Scientist: Let's start with the sequences. The target is the CPS-53 (KpLE1) prophage protein from Enterobacteriaceae, possibly just one domain of it.
Target: MNYIYSATTNSFYPLEMKEDYTQADSWPDDAIEVDEQVYIEFSGLPPKGKIRIAGENGFPAWSEIPPPNT
The binder is a nanobody, numbered sequentially along the chain shown.
Starting nanobody: QVQLVETGGGLVQAGGSLRLSCAASGRGFRFFEMAWFRQAPGTEREFVALIYSNGSTEYADSVKGRFVISRDNDKNMAYLQMNSLKSEDTAIYYCGAALAGIGGQENPRRAMKYWGQGTQVTVSS

Co-folded model of the target and the binder:
């Protein structure tokens, strides 16, 4: 299955649904196609203490969750 | 592109249970975020429950512990099991659908694009 990632929305979108998302006014302007391996890694459960963010070149990346402000 | 039809509304005694169904037509149901909203006369439509495409759920505080939202992707159905019903649950219940990005931060309840016609739920004392 082919997916795209949007850094603006920090979300993945199935390429097969592009027309449906477009009709719903929900398809992102900054879509980047991602390999299935990238989708599987970054759309699943984050590693301990991590959160997905928009990284370099508009690809997903893991980042540390900031500690609480005390 | 998707049409939603609610069923299962009706009259029920306080303390009783009712199950609402939302049938979706069209393609790609497994990617939609599905929600239930309700509206009593003279009020704004209010959020009740949301189920994400991955099965995660959110509830309004007023229904937590009493209502359960679920989905069946094979049948293109969303459900709302309503238990321990109270008179204040009386409303027209609407099924809504959104197409948000997978794993995103935006809450789909503010981006519902498709709505059903509604089904009346009346809870008598």
């Amino acid at each position: 299955m082919n997916y795209i990632y949007s850094a603006t929305t920090n979300s993945f979108y199935p390429l097969e649904m592009k027309e449906d998302y477009t009709q719903a006014d929900s398809w992102p302007d900054d879509a980047i196609e991602v390999d299935e391996q990238v989708y599987i890694e970054f759309s699943g459960l984050p590693p301990k203490g991590k959160i997905r963010i928009a990284g370099e070149n508009g690809f997903p990346a893991w980042s540390e969750i900031p500690p609480p402000n005390t | 592109q998707v049409q939603l039809v609610e069923t299962g509304g009706g009259l029920v005694q306080a303390g009783g249970s009712l199950r609402l169904s939302c049938a979706a037509s069209g393609r790609g149901f497994r990617f939609f975020e599905m929600a239930w909203f309700r509206q009593a006369p003279g009020t704004e439509r209010e959020f009740v429950a949301l189920i994400y495409s991955n099965g995660s759920t959110e509830y309004a505080d007023s229904v937590k512990g009493r209502f359960v939202i679920s989905r069946d992707n094979d049948k293109n159905m969303a459900y709302l099991q309503m238990n321990s019903l109270k008179s204040e649950d009386t409303a027209i219940y609407y099924c809504g659908a959104a197409l948000a990005g997978i794993g995103g931060q935006e809450n789909p309840r503010r981006a519902m694009k498709y709505w059903g016609q509604g089904t009346q739920v009346t809870v008598s004392s």
Where does it sit?

Colleague: On the target's N-terminal region: the strand residues Asn10 to Pro14, the loop with Glu16 and Met17, the helix from Asp20 to Ala24, then Ser26 and Arg52. The nanobody reaches it with CDR1 and CDR3. Every structure and every binding result we discuss is computed by a model; none has been measured.

Scientist: And the working design?

Colleague: It's the starting nanobody for now. Each edit is made on the working design and replaces it only if predicted to be better.

Scientist: Then take I102A. In CDR3, Ile102 rests on the target's Phe12 and pairs with it backbone to backbone. What does the smaller side chain do?

Colleague: Computed binding goes far down, so the edit is dropped. The model no longer settles on a reliable placement, leaving no contacts to compare. Probably alanine is too small to replace isoleucine's greasy surface against Phe12.

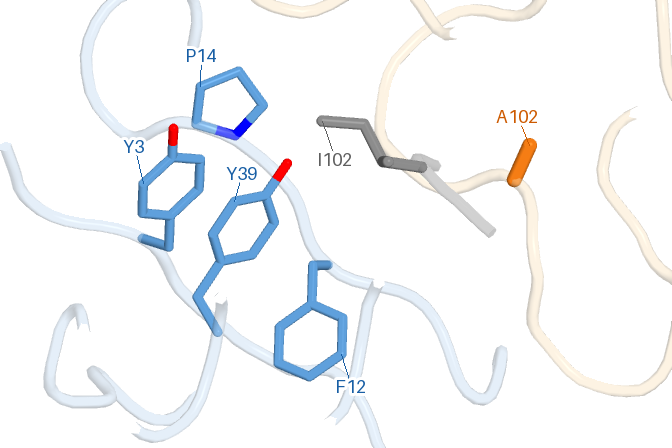
I102A in close-up, with the old side chain gray, the new one orange, and target residues Tyr3, Phe12, Pro14 and Tyr39 blue. Here and below, any dashes link polar atoms that lie close in one sampled model; the text follows the consensus of the predictions, so the two can differ.

Scientist: Over to CDR1. Phe31 lies against the target's Pro14 and Met17. How does F31N do?

Colleague: This mutant is much less likely to bind, by the model, and Phe31 stays. Again there is no trustworthy placement. Asparagine is small and polar, which likely suits the nonpolar Pro14 and Met17 poorly.

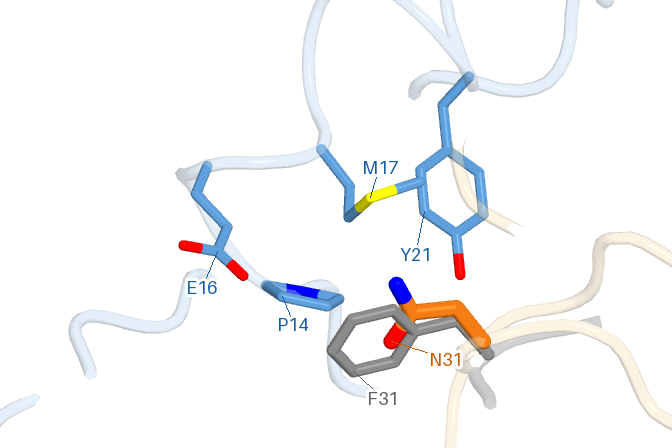
F31N in close-up, with target residues Pro14, Glu16, Met17 and Tyr21.

Scientist: Back in CDR3, Gly101 has only light contact with the target's Ser11, Phe12, Tyr13 and Tyr21. What about G101P?

Colleague: Predicted binding is essentially unchanged, so the working design keeps its glycine. Pro101 now lies against Ser11 and Tyr13, while Phe31 gains Glu16 and Ile102 gains Tyr3. Against that, Leu99 loses its backbone hydrogen bond to Ser26 and Lys113 leaves Ala24. Perhaps the gains and losses roughly cancel.

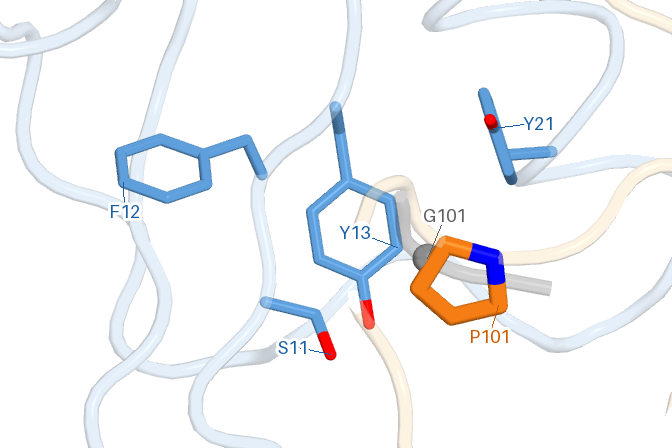
G101P in close-up, with target residues Ser11, Phe12, Tyr13 and Tyr21.

Scientist: Same glycine, same light contacts, but a polar side chain: G101N?

Colleague: That edit is predicted to be strongly deleterious, and it isn't kept. The model finds no dependable placement, so there are no contacts to explain the drop. Asparagine may simply be hard to fit where glycine had no side chain.

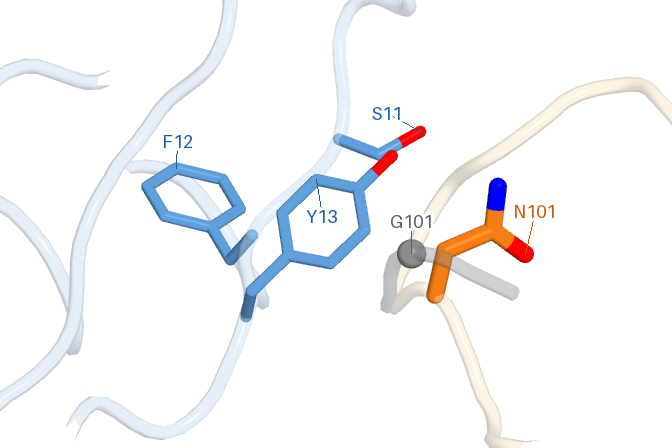
G101N in close-up, with target residues Ser11, Phe12 and Tyr13.

Scientist: Now a charged CDR1 residue. Arg27 forms a salt bridge with the target's Asp20, lies against it, and hydrogen-bonds to the backbone of Glu16. Does R27K preserve that?

Colleague: No, the mutant is predicted to bind worse, and arginine remains. Lys27 keeps the positive charge but loses both partners, leaving only a faint contact with Met17. Arginine's larger charged group can make more hydrogen bonds, which may be what this spot uses.

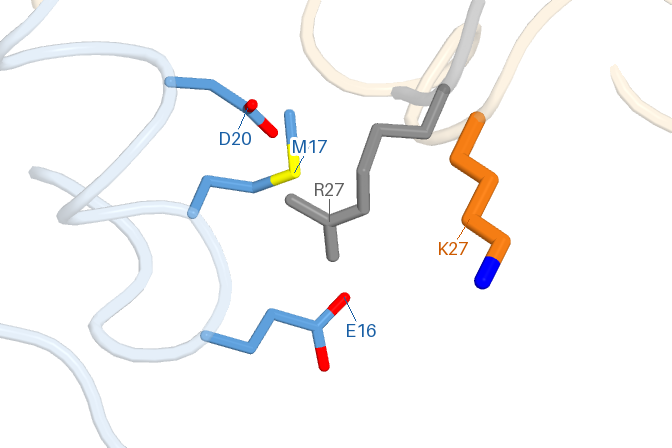
R27K in close-up, with target residues Glu16, Met17 and Asp20.

Scientist: Next door, Gly28 only grazes the target's Met17. What does G28S change?

Colleague: Predicted binding is reduced, so Gly28 stays. Ser28 does press on Met17, and Ile102 picks up Pro14. But Arg27 loses its salt bridge with Asp20 and its bond to the Glu16 backbone, and Leu99 loses Ser26. The new side chain may disturb its neighbor Arg27.

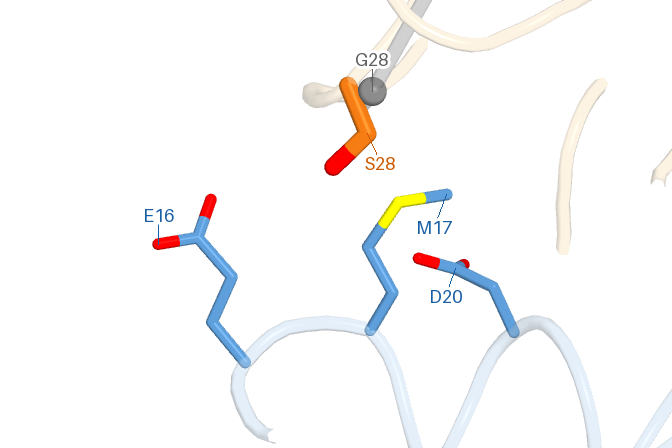
G28S in close-up, with target residues Glu16, Met17 and Asp20.

Scientist: Returning to Gly101, with its slight contacts to Ser11, Phe12, Tyr13 and Tyr21: how does a big aromatic fare there, in G101Y?

Colleague: Computed binding falls sharply, and the edit goes no further. No reliable placement emerges. Tyrosine's bulk is a plausible culprit, though the contacts can't confirm it.

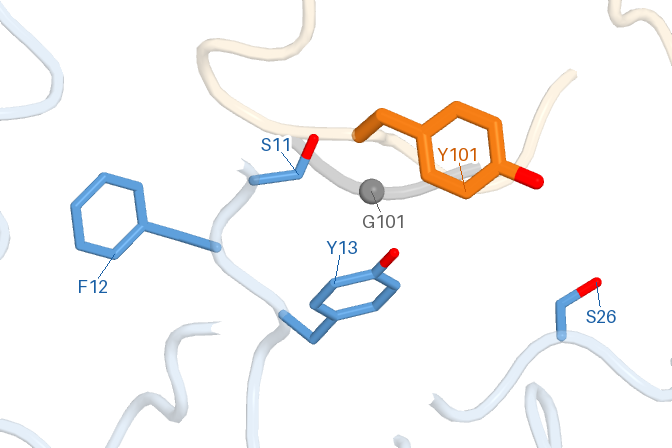
G101Y in close-up, with target residues Ser11, Phe12, Tyr13 and Ser26.

Scientist: Phe31 again, sitting on Pro14 and Met17. What if one aromatic replaces another, as in F31W?

Colleague: This one is predicted to be beneficial, so F31W joins the working design. Trp31 keeps Pro14 and Met17, adds Met1, and hydrogen-bonds to Glu16. Arg27 gives up its bond to the Glu16 backbone but still holds Asp20. The wider aromatic surface probably covers more of this nonpolar patch.

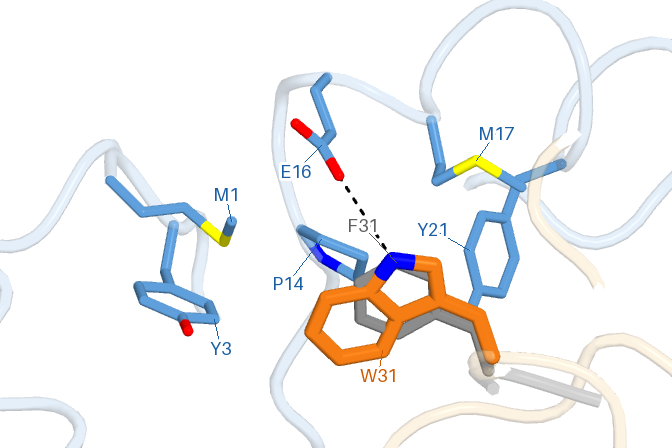
F31W in close-up, with target residues Met1, Tyr3, Pro14, Glu16, Met17 and Tyr21.

Scientist: So Trp31 is now in the background. Arg27 still has its salt bridge and close contact with Asp20. How does R27N behave?

Colleague: The mutant is predicted to bind far worse, and Arg27 is retained. Asn27 has just a weak touch on Met17, and Leu99 also loses its backbone bond to Ser26. Asparagine carries no charge, so it can't form a salt bridge with Asp20.

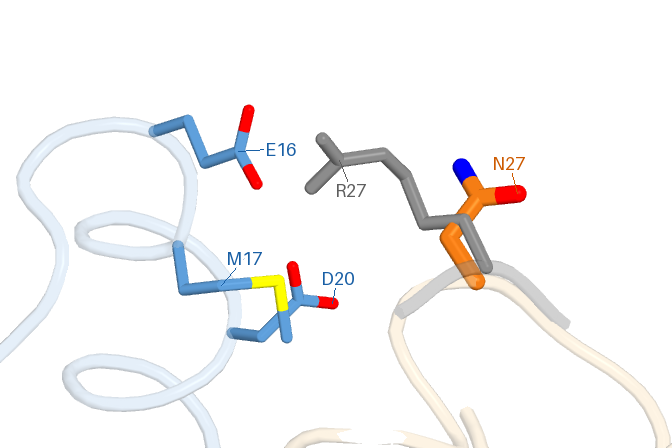
R27N in close-up, with target residues Glu16, Met17 and Asp20.

Scientist: In CDR3, Ala100 makes a backbone hydrogen bond to the target's Tyr21. Does A100P keep it?

Colleague: It does, yet the model makes the mutant less likely to bind, and alanine stays. Arg27 even regains the Glu16 backbone. Leu99, however, loses both Ala24 and its backbone bond to Ser26. Proline's rigidity may be shifting the neighboring loop.

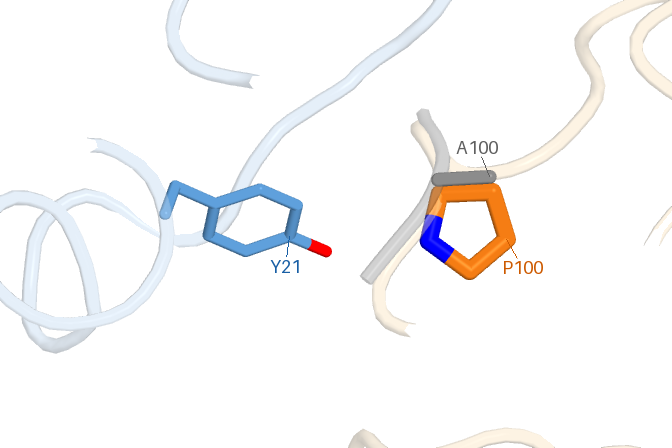
A100P in close-up, with target residue Tyr21.

Scientist: Same position, same backbone bond to Tyr21, but a larger, flexible, greasy side chain: A100L?

Colleague: Predicted binding is improved, and A100L is carried forward alongside F31W. The contacts don't say why. Leu100 keeps the Tyr21 bond with no new side-chain contact listed, while hydrogen bonds disappear elsewhere: Gln1 to Gln23, Trp31 to Glu16, and Gly104 to Ser11.

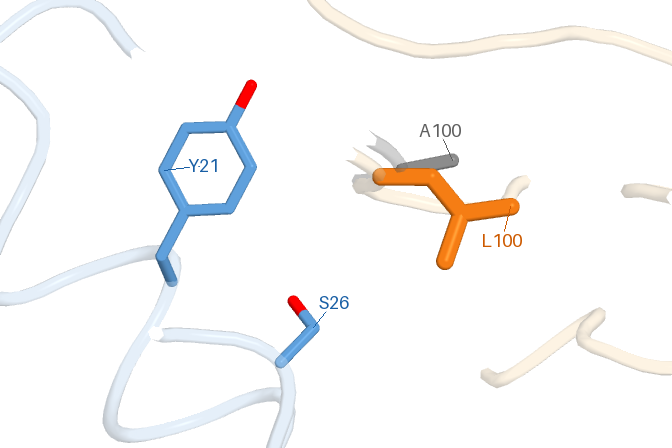
A100L in close-up, with target residues Tyr21 and Ser26.

Scientist: With both edits in place, Trp31 covers Met1, Pro14 and Met17. Could a greasy side chain without a ring do the job, in W31I?

Colleague: By the model, binding drops steeply, so tryptophan stays. Ile31 reaches Met17 and Tyr21 but gives up Met1 and Pro14, although Ile102 gains Pro14. Being nonpolar seems not to be enough; the large aromatic surface probably matters too.

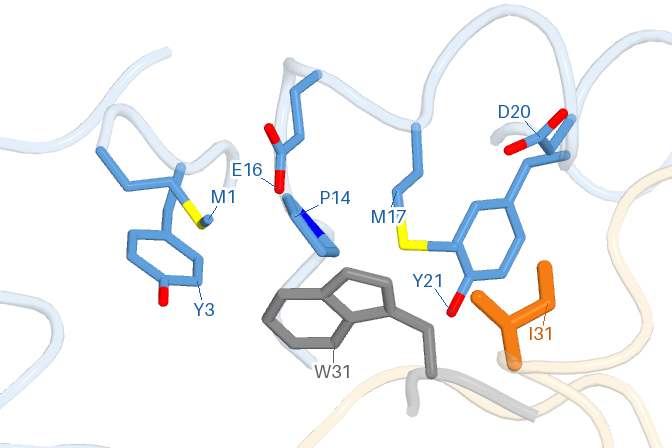
W31I in close-up, with target residues Met1, Tyr3, Pro14, Glu16, Met17, Asp20 and Tyr21.

Scientist: Gly103 gives a backbone hydrogen bond to the target's Arg52. What happens with G103S, a small addition?

Colleague: A large loss in computed binding, and the glycine is kept. Ser103 is left with marginal contact to Asn10, Ser11 and Arg52, and the backbone bond is gone. Even a small side chain may be too much here.

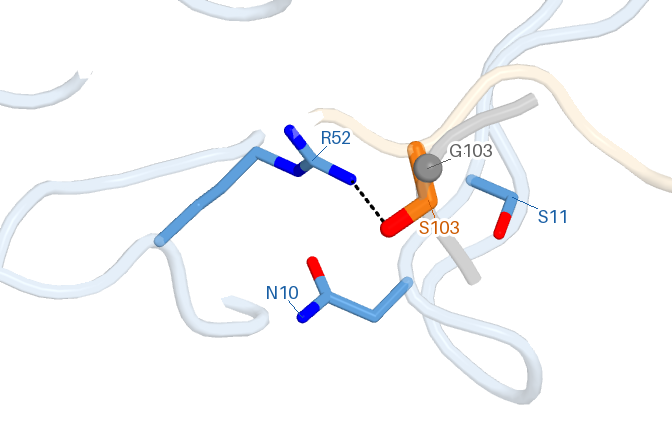
G103S in close-up, with target residues Asn10, Ser11 and Arg52.

Scientist: Ile102 still rests on Phe12 and pairs with its backbone. Does I102Q, similar in length but polar, hold on?

Colleague: It is predicted to be severely deleterious, and isoleucine stays. The whole nanobody shifts, and Gln102 has no steady contact with the target. Arg27 moves onto Met17, Arg30 onto Met1, and Trp31 bonds to Tyr3, while Leu99 loses Asp20 and Ser26 and Gly103 loses Arg52. A polar side chain is likely a poor partner for Phe12.

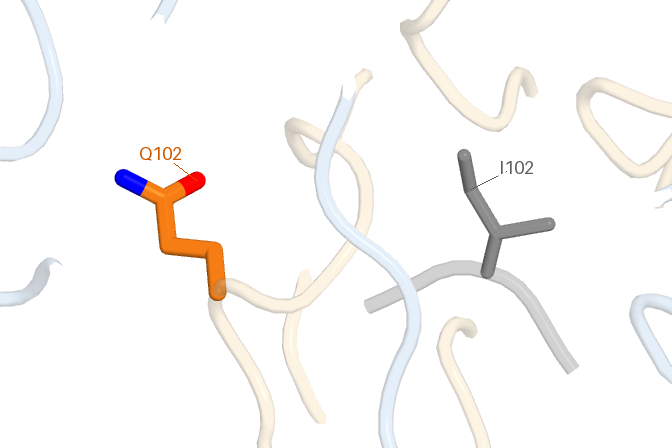
I102Q in close-up, the old binder laid onto the new pose, with no target residue close enough to be drawn.

Scientist: Gly101 once more, lightly touching Ser11, Phe12, Tyr13 and Tyr21. What does G101V do?

Colleague: The mutant is much less likely to bind, by the model, and it is set aside. That's despite apparent gains: Val101 lies on Tyr13, Arg30 and Trp31 both engage Glu16, and Ile102 meets Tyr3. The one listed loss, Leu99's bond to Ser26, hardly explains so large a drop.

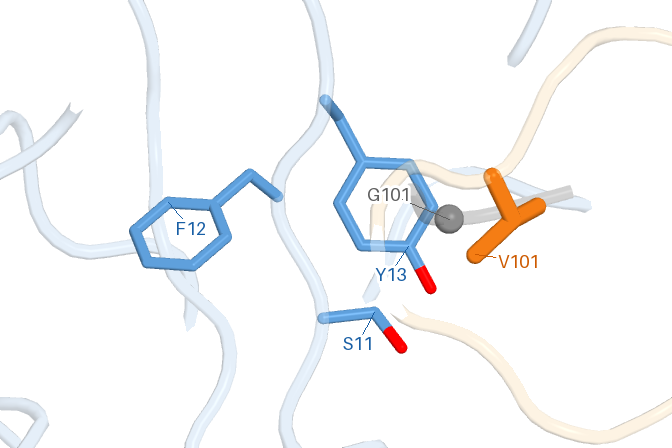
G101V in close-up, with target residues Ser11, Phe12 and Tyr13.

Scientist: And a charged side chain over those same four residues, G101E?

Colleague: Predicted binding is reduced, so Gly101 remains. Glu101 lies against Ser11 and Tyr13, Gln1 bonds to Asp20, and Arg30 and Trp31 engage Glu16. Arg27 loses its close packing with Asp20, and Leu99 loses Ser26. Those mixed changes don't settle the reason.

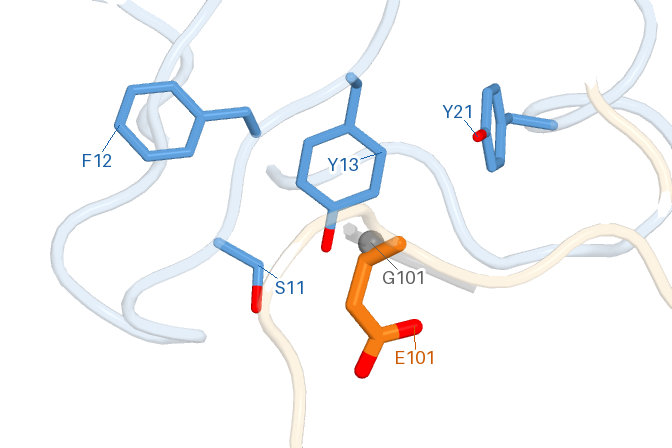
G101E in close-up, with target residues Ser11, Phe12, Tyr13 and Tyr21.

Scientist: Where does that leave the working design?

Colleague: The best overall is the start plus F31W + A100L, predicted to bind far better than the starting nanobody, with moderate confidence in the modelled interface.
Final nanobody: QVQLVETGGGLVQAGGSLRLSCAASGRGFRWFEMAWFRQAPGTEREFVALIYSNGSTEYADSVKGRFVISRDNDKNMAYLQMNSLKSEDTAIYYCGAALLGIGGQENPRRAMKYWGQGTQVTVSS

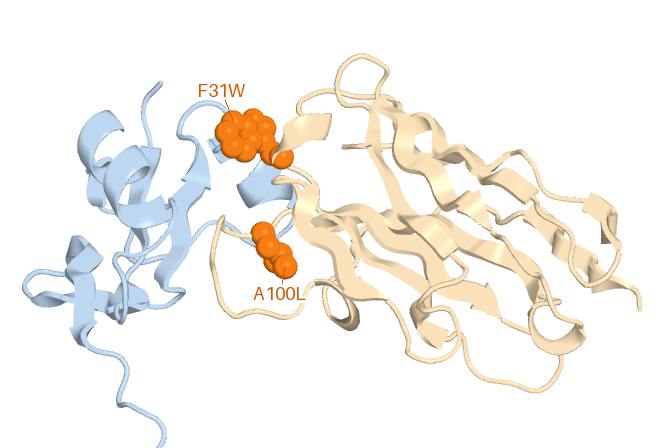
The whole final complex, target pale blue and binder pale orange, with the side chains that differ from the start as orange spheres.

Scientist: So what does this target want from a binder?

Colleague: The predictions favor a large aromatic at 31, over Met1, Pro14 and Met17: tryptophan beats phenylalanine, while asparagine and isoleucine fail there. They favor arginine at 27, facing Asp20; lysine's charge alone falls short, and asparagine does worse still. At 102 they favor isoleucine against Phe12, not something smaller or polar.

Scientist: And the rest of CDR3?

Colleague: Leucine is favored at 100 over alanine, and proline is best avoided, though the contacts don't explain leucine's advantage. Keep glycine at 103, where serine costs the bond to Arg52, and at 28, where serine coincides with losing Arg27's grip. At 101, glycine is the safe choice: proline is neutral, but asparagine, tyrosine, valine and glutamate all hurt, with no simple rule of size or charge. Leu99 touches Asp20, Tyr21 and Ser26 in the final model, but it was never varied, so its importance is untested.